# A two-helix minibinder for a cytokinin riboside 5'-monophosphate phosphoribohydrolase

A protein surface that mixes oily and charged groups poses a double problem: a binder must shield the former from water without stranding the latter. This site, on a cytokinin riboside 5'-monophosphate phosphoribohydrolase from Alphaproteobacteria, was such a surface, with helices and loops that set nonpolar side chains among lysines and glutamates. All structures and binding effects here were computed, not measured, and may be mistaken.

Target sequence: MIKNFKDINLCVFCGSKKGISSDYEKMSIELGKIIAKNNIKLIYGGGEEGLMGVLANSVLYNGGTVEGILPSFFPKPSFQSQLFKLTVVKNMSERKDKFIGISDAFCILPGGIGTLDEFFEIITQKQLKIHNKPIILVNWKGYWNKLMDSMIFLEKSGFFHIPIRNLFTTVEMTYEILPVVSKEIIYK

Starting binder, 63 residues: NEEIYKRMAELDERQAELFRQLRKLYDYMDNNDYSDEDAKERDDLLDESFDVLAEWLELHKQL

The predicted pose of the binder on its target:
């Protein structure tokens, strides 16, 4: 068991739908087990649907702690666990501030427009030096290849203020997340 | 500190080997009907990987 992960808050952004394959759900369940077994606190969007809900439920089922950051105008999840905390915020601006403020690192799983919104917010704020926290893009089975191609094109076109490699780290598998996060926290 | 760096390098090599084994096992489990023994092997490899990381982190604190 990793003794020093006890106080690390890992924020995970992922789809509010389950996607077209059960493999997305399986990947989320496995990440939830890894988070719980290593005593990491999950920070997430606070929803109960899709991969978001699968991940949160997996962490709770395996004895881990979860905090959801939910706008007051979204449906509240029905989780009934002492390990689950819901923080309700007034608007999307407060929600984004809370994610940045309480998280030690960020992890991006497959997802849609909401996931991209969250991802671009945190890499923009890192580019602006508002934070220097690790950002891990999980390119599971190449899910993000087309996004990465577009971002590399933008970089080569001269519209990035710092190299793309300084904004986030890409991994392929869930078990790579903690080793990468741990070392990036140490070396910053 | 030379012995600490040497052990950390050994742990890095062990981690790379565990990742190779995990990748092969995940590929197998994704493409086949896997057994409870396969799932246990995956879980054991994951536990070893995080134990390796834990030791590496403890050694780093001594630098």
């Amino acid at each position: 068991m990793i003794k020093n992960f006890k106080d690390i808050n890992l924020c995970v952004f992922c789809g509010s739908k389950k996607g077209i394959s059960s493999d997305y759900e399986k990947m989320s369940i496995e990440l939830g087990k890894i988070i719980a077994k290593n005593n990491i606190k999950l920070i997430y969007g606070g929803g109960e649907e899709g991969l978001m809900g699968v991940l949160a439920n997996s962490v709770l089922y395996n004895g881990g702690t979860v905090e959801g950051i939910l706008p007051s105008f979204f449906p509240k999840p029905s989780f009934q666990s002492q390990l689950f905390k819901l923080t309700v915020v007034k608007n999307m601006s407060e929600r984004k501030d809370k994610f940045i403020g309480i998280s030690d690192a960020f992890c991006i799983l497959p997802g849609g427009i909401g996931t991209l919104d969250e991802f671009f917010e945190i890499i923009t704020q890192k580019q602006l030096k508002i934070h220097n926290k690790p950002i891990i893009l999980v390119n599971w089975k190449g899910y993000w290849n087309k996004l990465m191609d577009s971002m590399i094109f933008l970089e080569k076109s001269g519209f990035f203020h710092i190299p793309i490699r300084n904004l986030f780290t890409t991994v392929e598998m869930t078990y790579e997340i903690l080793p990468v996060v741990s070392k990036e926290i140490i070396y910053k | 500190n030379e012995e600490i760096y040497k052990r950390m390098a050994e742990l890095d090599e062990r981690q790379a080997e565990l990742f190779r084994q995990l990748r092969k096992l995940y590929d197998y489990m994704d493409n086949n009907d896997y057994s409870d023994e396969d799932a246990k092997e995956r879980d054991d490899l994951l536990d070893e990987s995080f134990d390796v990381l834990a030791e590496w982190l403890e050694l780093h604190k001594q630098l």

Helix 1 of the binder lay against target Tyr175 and its neighbours, while helix 2 ran from that tyrosine past target Leu178 and Phe5 to Ile186 and Tyr187. Every swap was made in the binder, and each variant was built on and compared with the best design so far.

## The nonpolar face of helix 2

Leu53Lys/Leu57Met was predicted to reduce affinity sharply. Leu53 had nestled among target Phe5, Leu178, Pro179 and Ser182, and Leu57 against target Phe5, Ser182 and Ile186. The variant could not be placed reliably on the target. Burying a lysine's charge in such oily surroundings was a plausible cause, although the methionine may have contributed. Both leucines stayed.

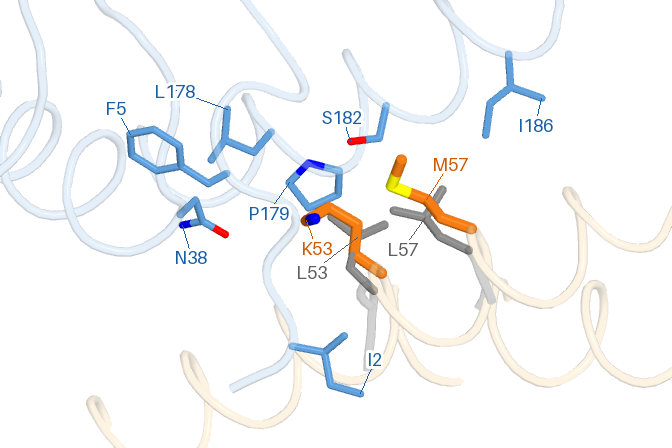
Leu53Lys/Leu57Met near target Phe5, Leu178, Pro179 and Ile186, with old side chains gray, new ones orange and target residues blue. In every panel, a dashed line is a polar contact in that particular model; the text counts only contacts that most of the models share.

Leu57His/His60Trp was expected to weaken the complex. His57 still met target Phe5 and Ile186, reached Asn4 and hydrogen-bonded to the Phe5 backbone, but left Ser182. Trp60 merely took over the histidine's contact with target Ile186. The new bond perhaps failed to repay the cost of burying a polar ring, and the pair was dropped.

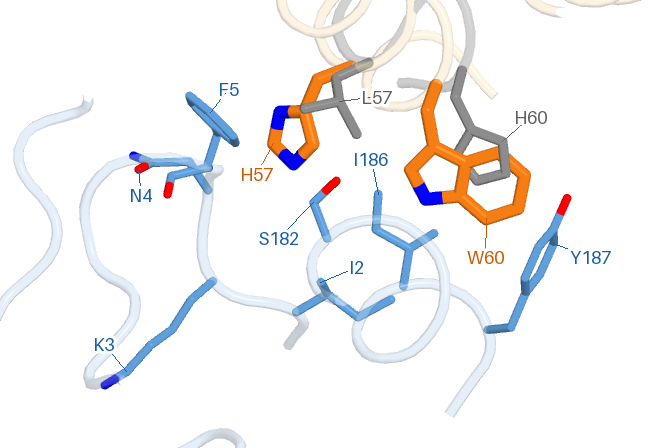
Leu57His/His60Trp beside target Asn4, Phe5, Ser182 and Ile186.

## Aromatic positions on both helices

Tyr26Val/Lys61Ile gave a worse binder in the model. Tyr26, on helix 1, had hydrogen-bonded to target Glu30 and rested against Glu30, Met173 and Tyr175; the short valine reached only Met173. Ile61, on helix 2, gave up the lysine's faint contact with target Asn4. The missing phenol ring seemed the likelier liability, and neither swap was kept.

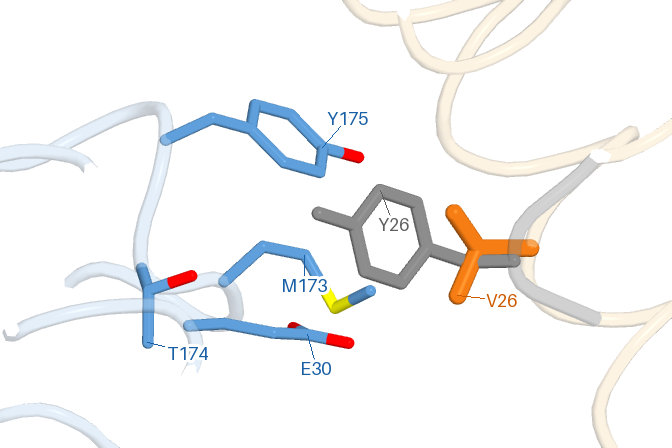
Tyr26Val near target Glu30, Met173 and Tyr175.

Adding Phe50Ile/Trp56Glu to helix 2 was also expected to make binding weaker. Phe50 had covered target Ile34, Asn38 and Leu178, whereas isoleucine met only Lys37. Trp56 had lain against target Lys183 and Tyr187, whereas glutamate just grazed Tyr187. A new salt bridge from binder Asp47 to target Lys37 apparently could not offset the loss of the broad aromatic surfaces, so both rings stayed.

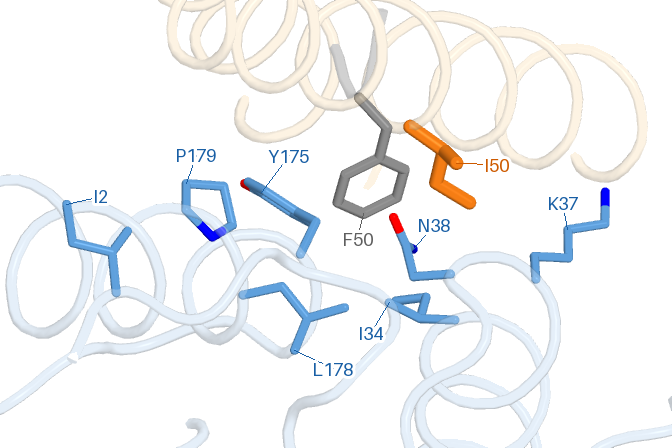
Phe50Ile among target Ile34, Lys37, Asn38 and Leu178.

The prediction for Tyr26His/Leu46Ile was affinity-reducing. On helix 2, Ile46 preserved the leucine's contact with target Tyr175, and binder Phe50 gained target Pro179. His26, however, kept only target Met173, just as valine had. This suggested that a smaller ring could not match the tyrosine's reach, though the swaps were not separated. The starting design remained the best so far.

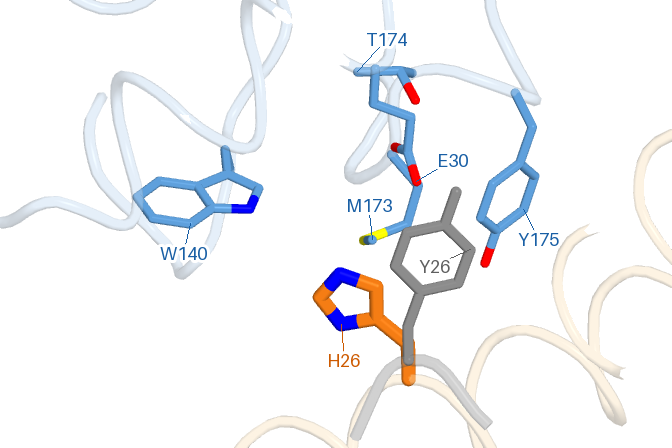
Tyr26His near target Glu30, Met173 and Tyr175.

## Helix 2 beside the target's N-terminus

Asp51Phe/Lys61Ser was expected to leave the complex essentially unchanged. Asp51 had only brushed target Met1, and Lys61 target Asn4; neither replacement found a lasting partner. The bridge from binder Asp47 to target Lys37 appeared again, without evident benefit, and the variant was set aside.

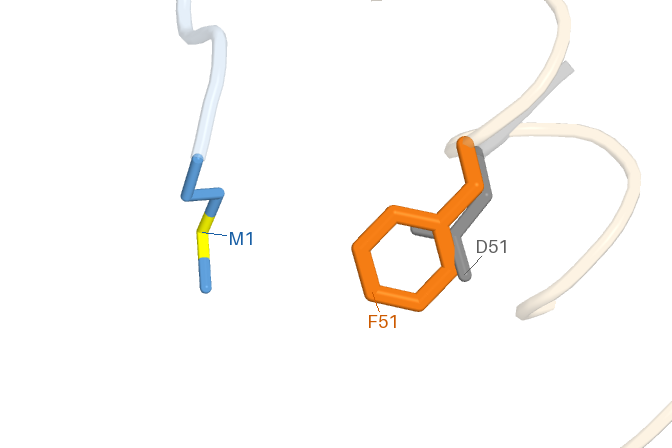
Asp51Phe near target Met1.

Glu58Tyr made no appreciable change in predicted binding. The glutamate had skimmed target Asn4, and the tyrosine made no persistent contact. An aromatic ring presumably offered little without a surface to cover, and Glu58 stayed.

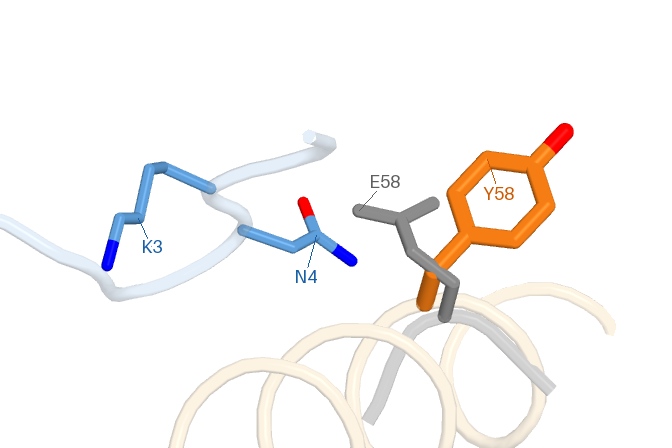
Glu58Tyr near target Lys3 and Asn4.

With Ala54Gly/Gln62Lys added, modelled binding was about the same. Neither position engaged the target consistently, before or after. Glycine generally destabilizes helices, but no net penalty showed here. The swaps were not retained.

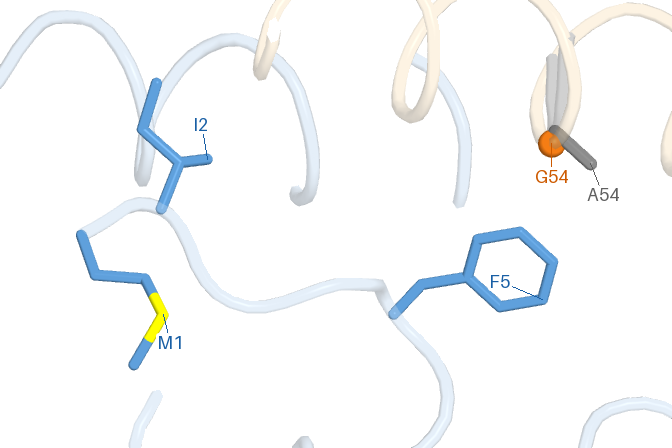
Ala54Gly near target Met1, Ile2 and Phe5.

## Around target Glu30 and Tyr175

Phe19His/Arg42Trp was predicted to enhance affinity. On helix 1, His19 kept the phenylalanine's contacts with target Tyr175 and Glu176, let go of Pro179 and added a backbone hydrogen bond with Tyr175. On helix 2, Arg42 had scarcely reached target Glu30, but Trp42 hydrogen-bonded to it and lay against both Glu30 and Tyr175. An indole, with an NH donor on a broad nonpolar face, plausibly suited this mixed patch.

Binder Tyr26 gave up those two partners and hydrogen-bonded to target Trp140 instead. Binder Arg23 gained target Met173, and binder Asp47 paired with target Lys37. The credit could not be divided between the swaps, and both passed into the new best design so far.

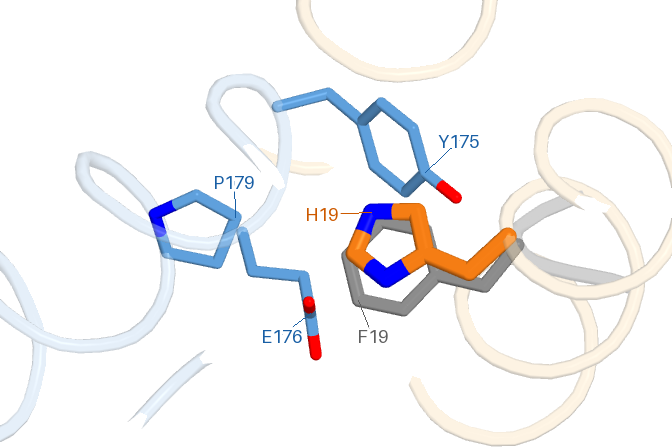
Phe19His beside target Tyr175, Glu176 and Pro179.

Tyr26Arg/Phe50Asp was expected to weaken the complex severely. Tyr26 had been bonded to target Trp140 and resting against Lys141 and Met173, while Phe50 covered target Ile34, Asn38 and Leu178. No dependable bound arrangement emerged for the variant. Arginine near a lysine and aspartate on a largely nonpolar patch were both plausible mismatches, and neither was kept.

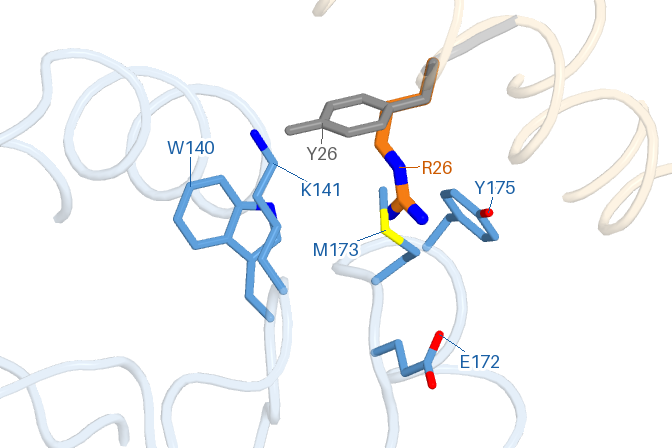
Tyr26Arg, with the variant laid onto the earlier design's pose, near target Trp140, Lys141 and Met173.

## The target's C-terminal helix and the binder's flanks

Trp56Tyr yielded a better binder by prediction. In the best design so far, the tryptophan had leaned on target Lys183 and Ile186. Tyrosine kept Lys183 and both contacted and hydrogen-bonded to target Tyr187. Binder Leu57 and His60 gained target Ile186 and Tyr187 respectively, although binder His19 lost its backbone bond. The phenol probably suited this spot by combining an aromatic face with a well-placed hydroxyl. The swap was carried forward.

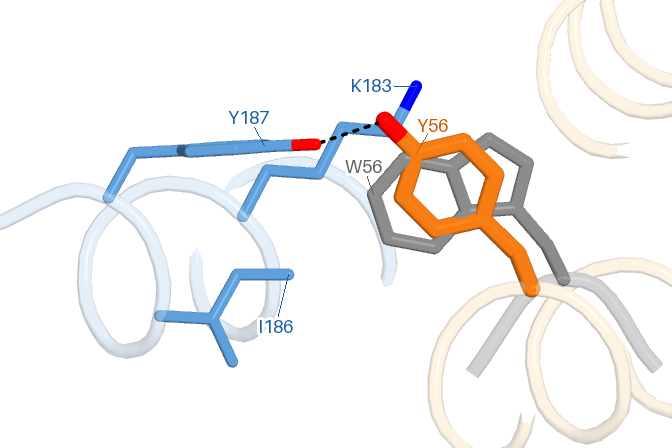
Trp56Tyr beside target Lys183, Ile186 and Tyr187.

Adding Arg20Lys to helix 1 made binding no different, to a close approximation, in the model. The swap conserved the positive charge at a position where neither side chain held on to the target. Arg20 stayed.

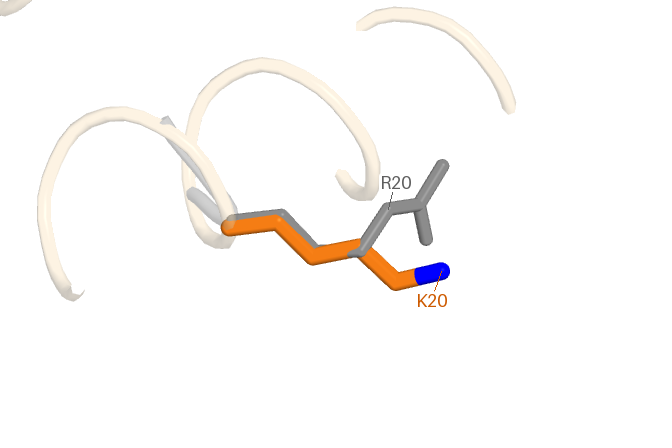
Arg20Lys, with no target residue close enough to be drawn.

Asp51Phe, now on its own, was computed to be roughly affinity-neutral. The aspartate's glancing contact with target Ile2 disappeared, and the ring again found no stable partner. Binder His19 recovered its backbone bond with target Tyr175, to no clear effect, and the swap was not adopted.

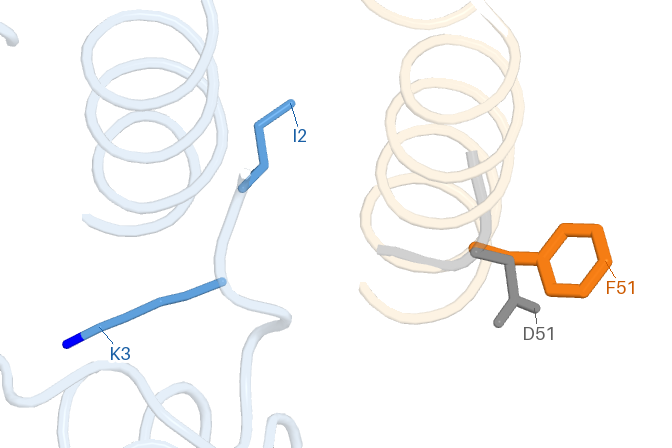
Asp51Phe near target Ile2 and Lys3.

## From target Phe5 across Pro179 to Glu30

Leu53Phe was expected to weaken the complex greatly. The ring met the same target residues as leucine: Phe5, Leu178, Pro179 and Ser182. Binder Leu57 lost target Ile186, while binder His19 regained its backbone bond. These small shifts did not explain so large a penalty, but the rigid, bulkier ring may have fitted poorly in a space suited to leucine. Leu53 stayed.

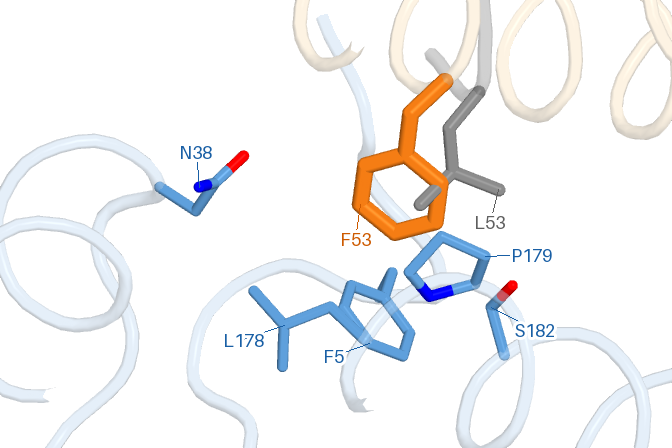
Leu53Phe among target Phe5, Leu178, Pro179 and Ser182.

Leu22Lys/Leu53Phe was modelled as a far worse binder. Leu22, on helix 1, had rested against target Tyr175, and Leu53 in its nonpolar hollow; the variant's position on the target was uncertain. Since Leu53Phe alone had already carried a large predicted cost, the lysine's share was unknown. Both swaps were discarded.

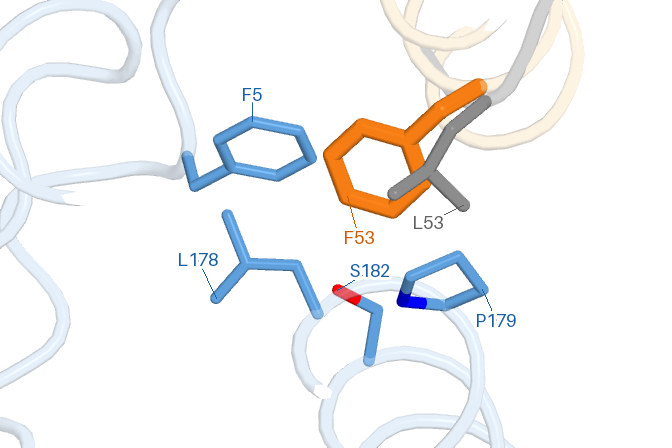
Leu53Phe, with the variant laid onto the earlier design's pose, near target Phe5, Leu178, Pro179 and Ser182.

Adding Phe50Ala/Leu57Arg was predicted to make binding much weaker. Alanine abandoned target Ile34 and Leu178 and only grazed Lys37 and Asn38. Arg57 kept target Phe5 and Ser182, exchanged Ile186 for Ile8 and hydrogen-bonded to the Asn38 backbone. Binder Leu46, Leu53 and Tyr56 also lost interactions.

Gains elsewhere, including a salt bridge from binder Asp43 to target Lys33, did not compensate. Removing a ring and introducing a charge had probably disturbed the nonpolar face, and the pair was dropped.

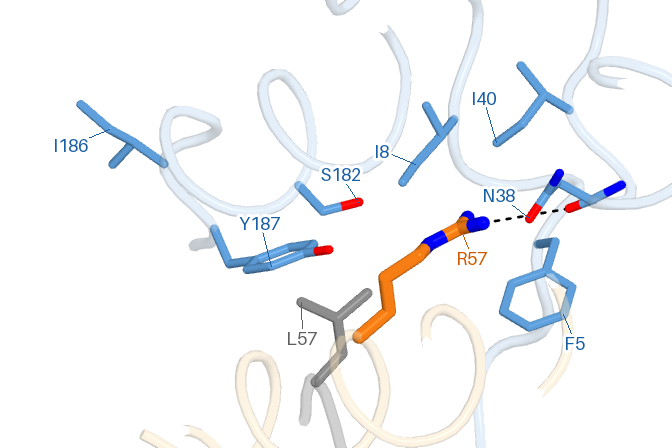
Leu57Arg near target Phe5, Ile8, Asn38, Ser182 and Ile186.

The prediction for Gln15Leu/Trp42Tyr was affinity-enhancing. On helix 1, Gln15 had hardly reached target Pro179, whereas leucine settled against its nonpolar ring. Tyr42 maintained the tryptophan's contact and hydrogen bond with target Glu30 but released Tyr175, which binder Phe50 picked up. Binder Leu53 lost target Ser182. Better coverage of the proline was a reasonable explanation, though neither swap was tested alone. Both were kept.

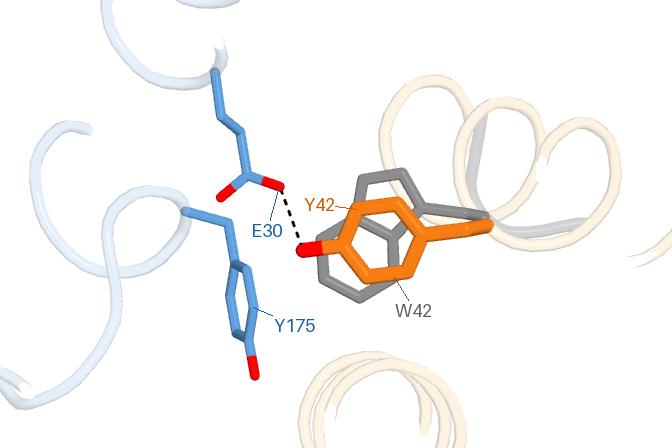
Trp42Tyr near target Glu30 and Tyr175.

## The interface as a whole

That variant was the best overall. It differed from the start by Gln15Leu/Phe19His/Arg42Tyr/Trp56Tyr, had a confidently modelled interface and was predicted to bind far better.

Final binder: NEEIYKRMAELDERLAELHRQLRKLYDYMDNNDYSDEDAKEYDDLLDESFDVLAEYLELHKQL

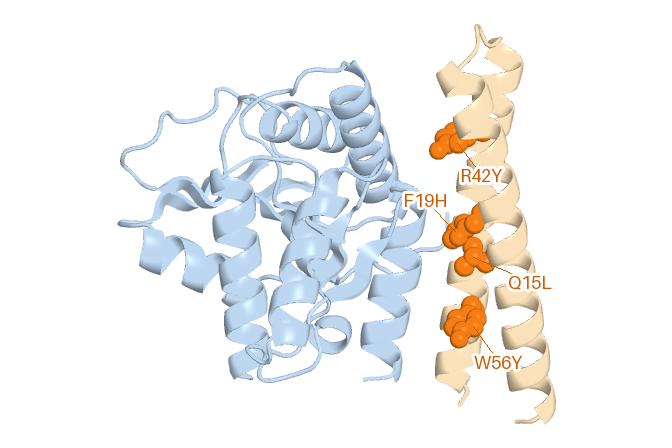
The whole final complex, with the target pale blue, the binder pale orange and side chains that differ from the start as orange spheres.

The predictions favored a closely fitted nonpolar face on helix 2: Phe50 over target Ile34 and Leu178, Leu53 among target Phe5, Leu178 and Pro179, and Leu57 against target Phe5 and Ile186. Binder His19, Leu22 and Leu46 surrounded target Tyr175, with binder Leu15 covering target Pro179.

Around that core, they favored aromatic side chains able to hydrogen-bond: tyrosine at 26 for target Trp140, tyrosine or tryptophan at 42 for target Glu30, and tyrosine at 56 for target Tyr187. Binder Asp12, Arg23, Asp30, Asp43 and Asp47 formed salt bridges with target Lys183, Glu172, Lys141, Lys33 and Lys37 respectively, though none of these binder positions was varied.

The predictions disfavored phenylalanine at 53, variants with charge at 50, 53 or 57, and variants with smaller side chains at 26 or 50. Apart from Leu53Phe, that evidence came from paired swaps. The swaps tried at 20, 51, 54, 58 and 62, which had little or no contact with the target, offered no predicted gain.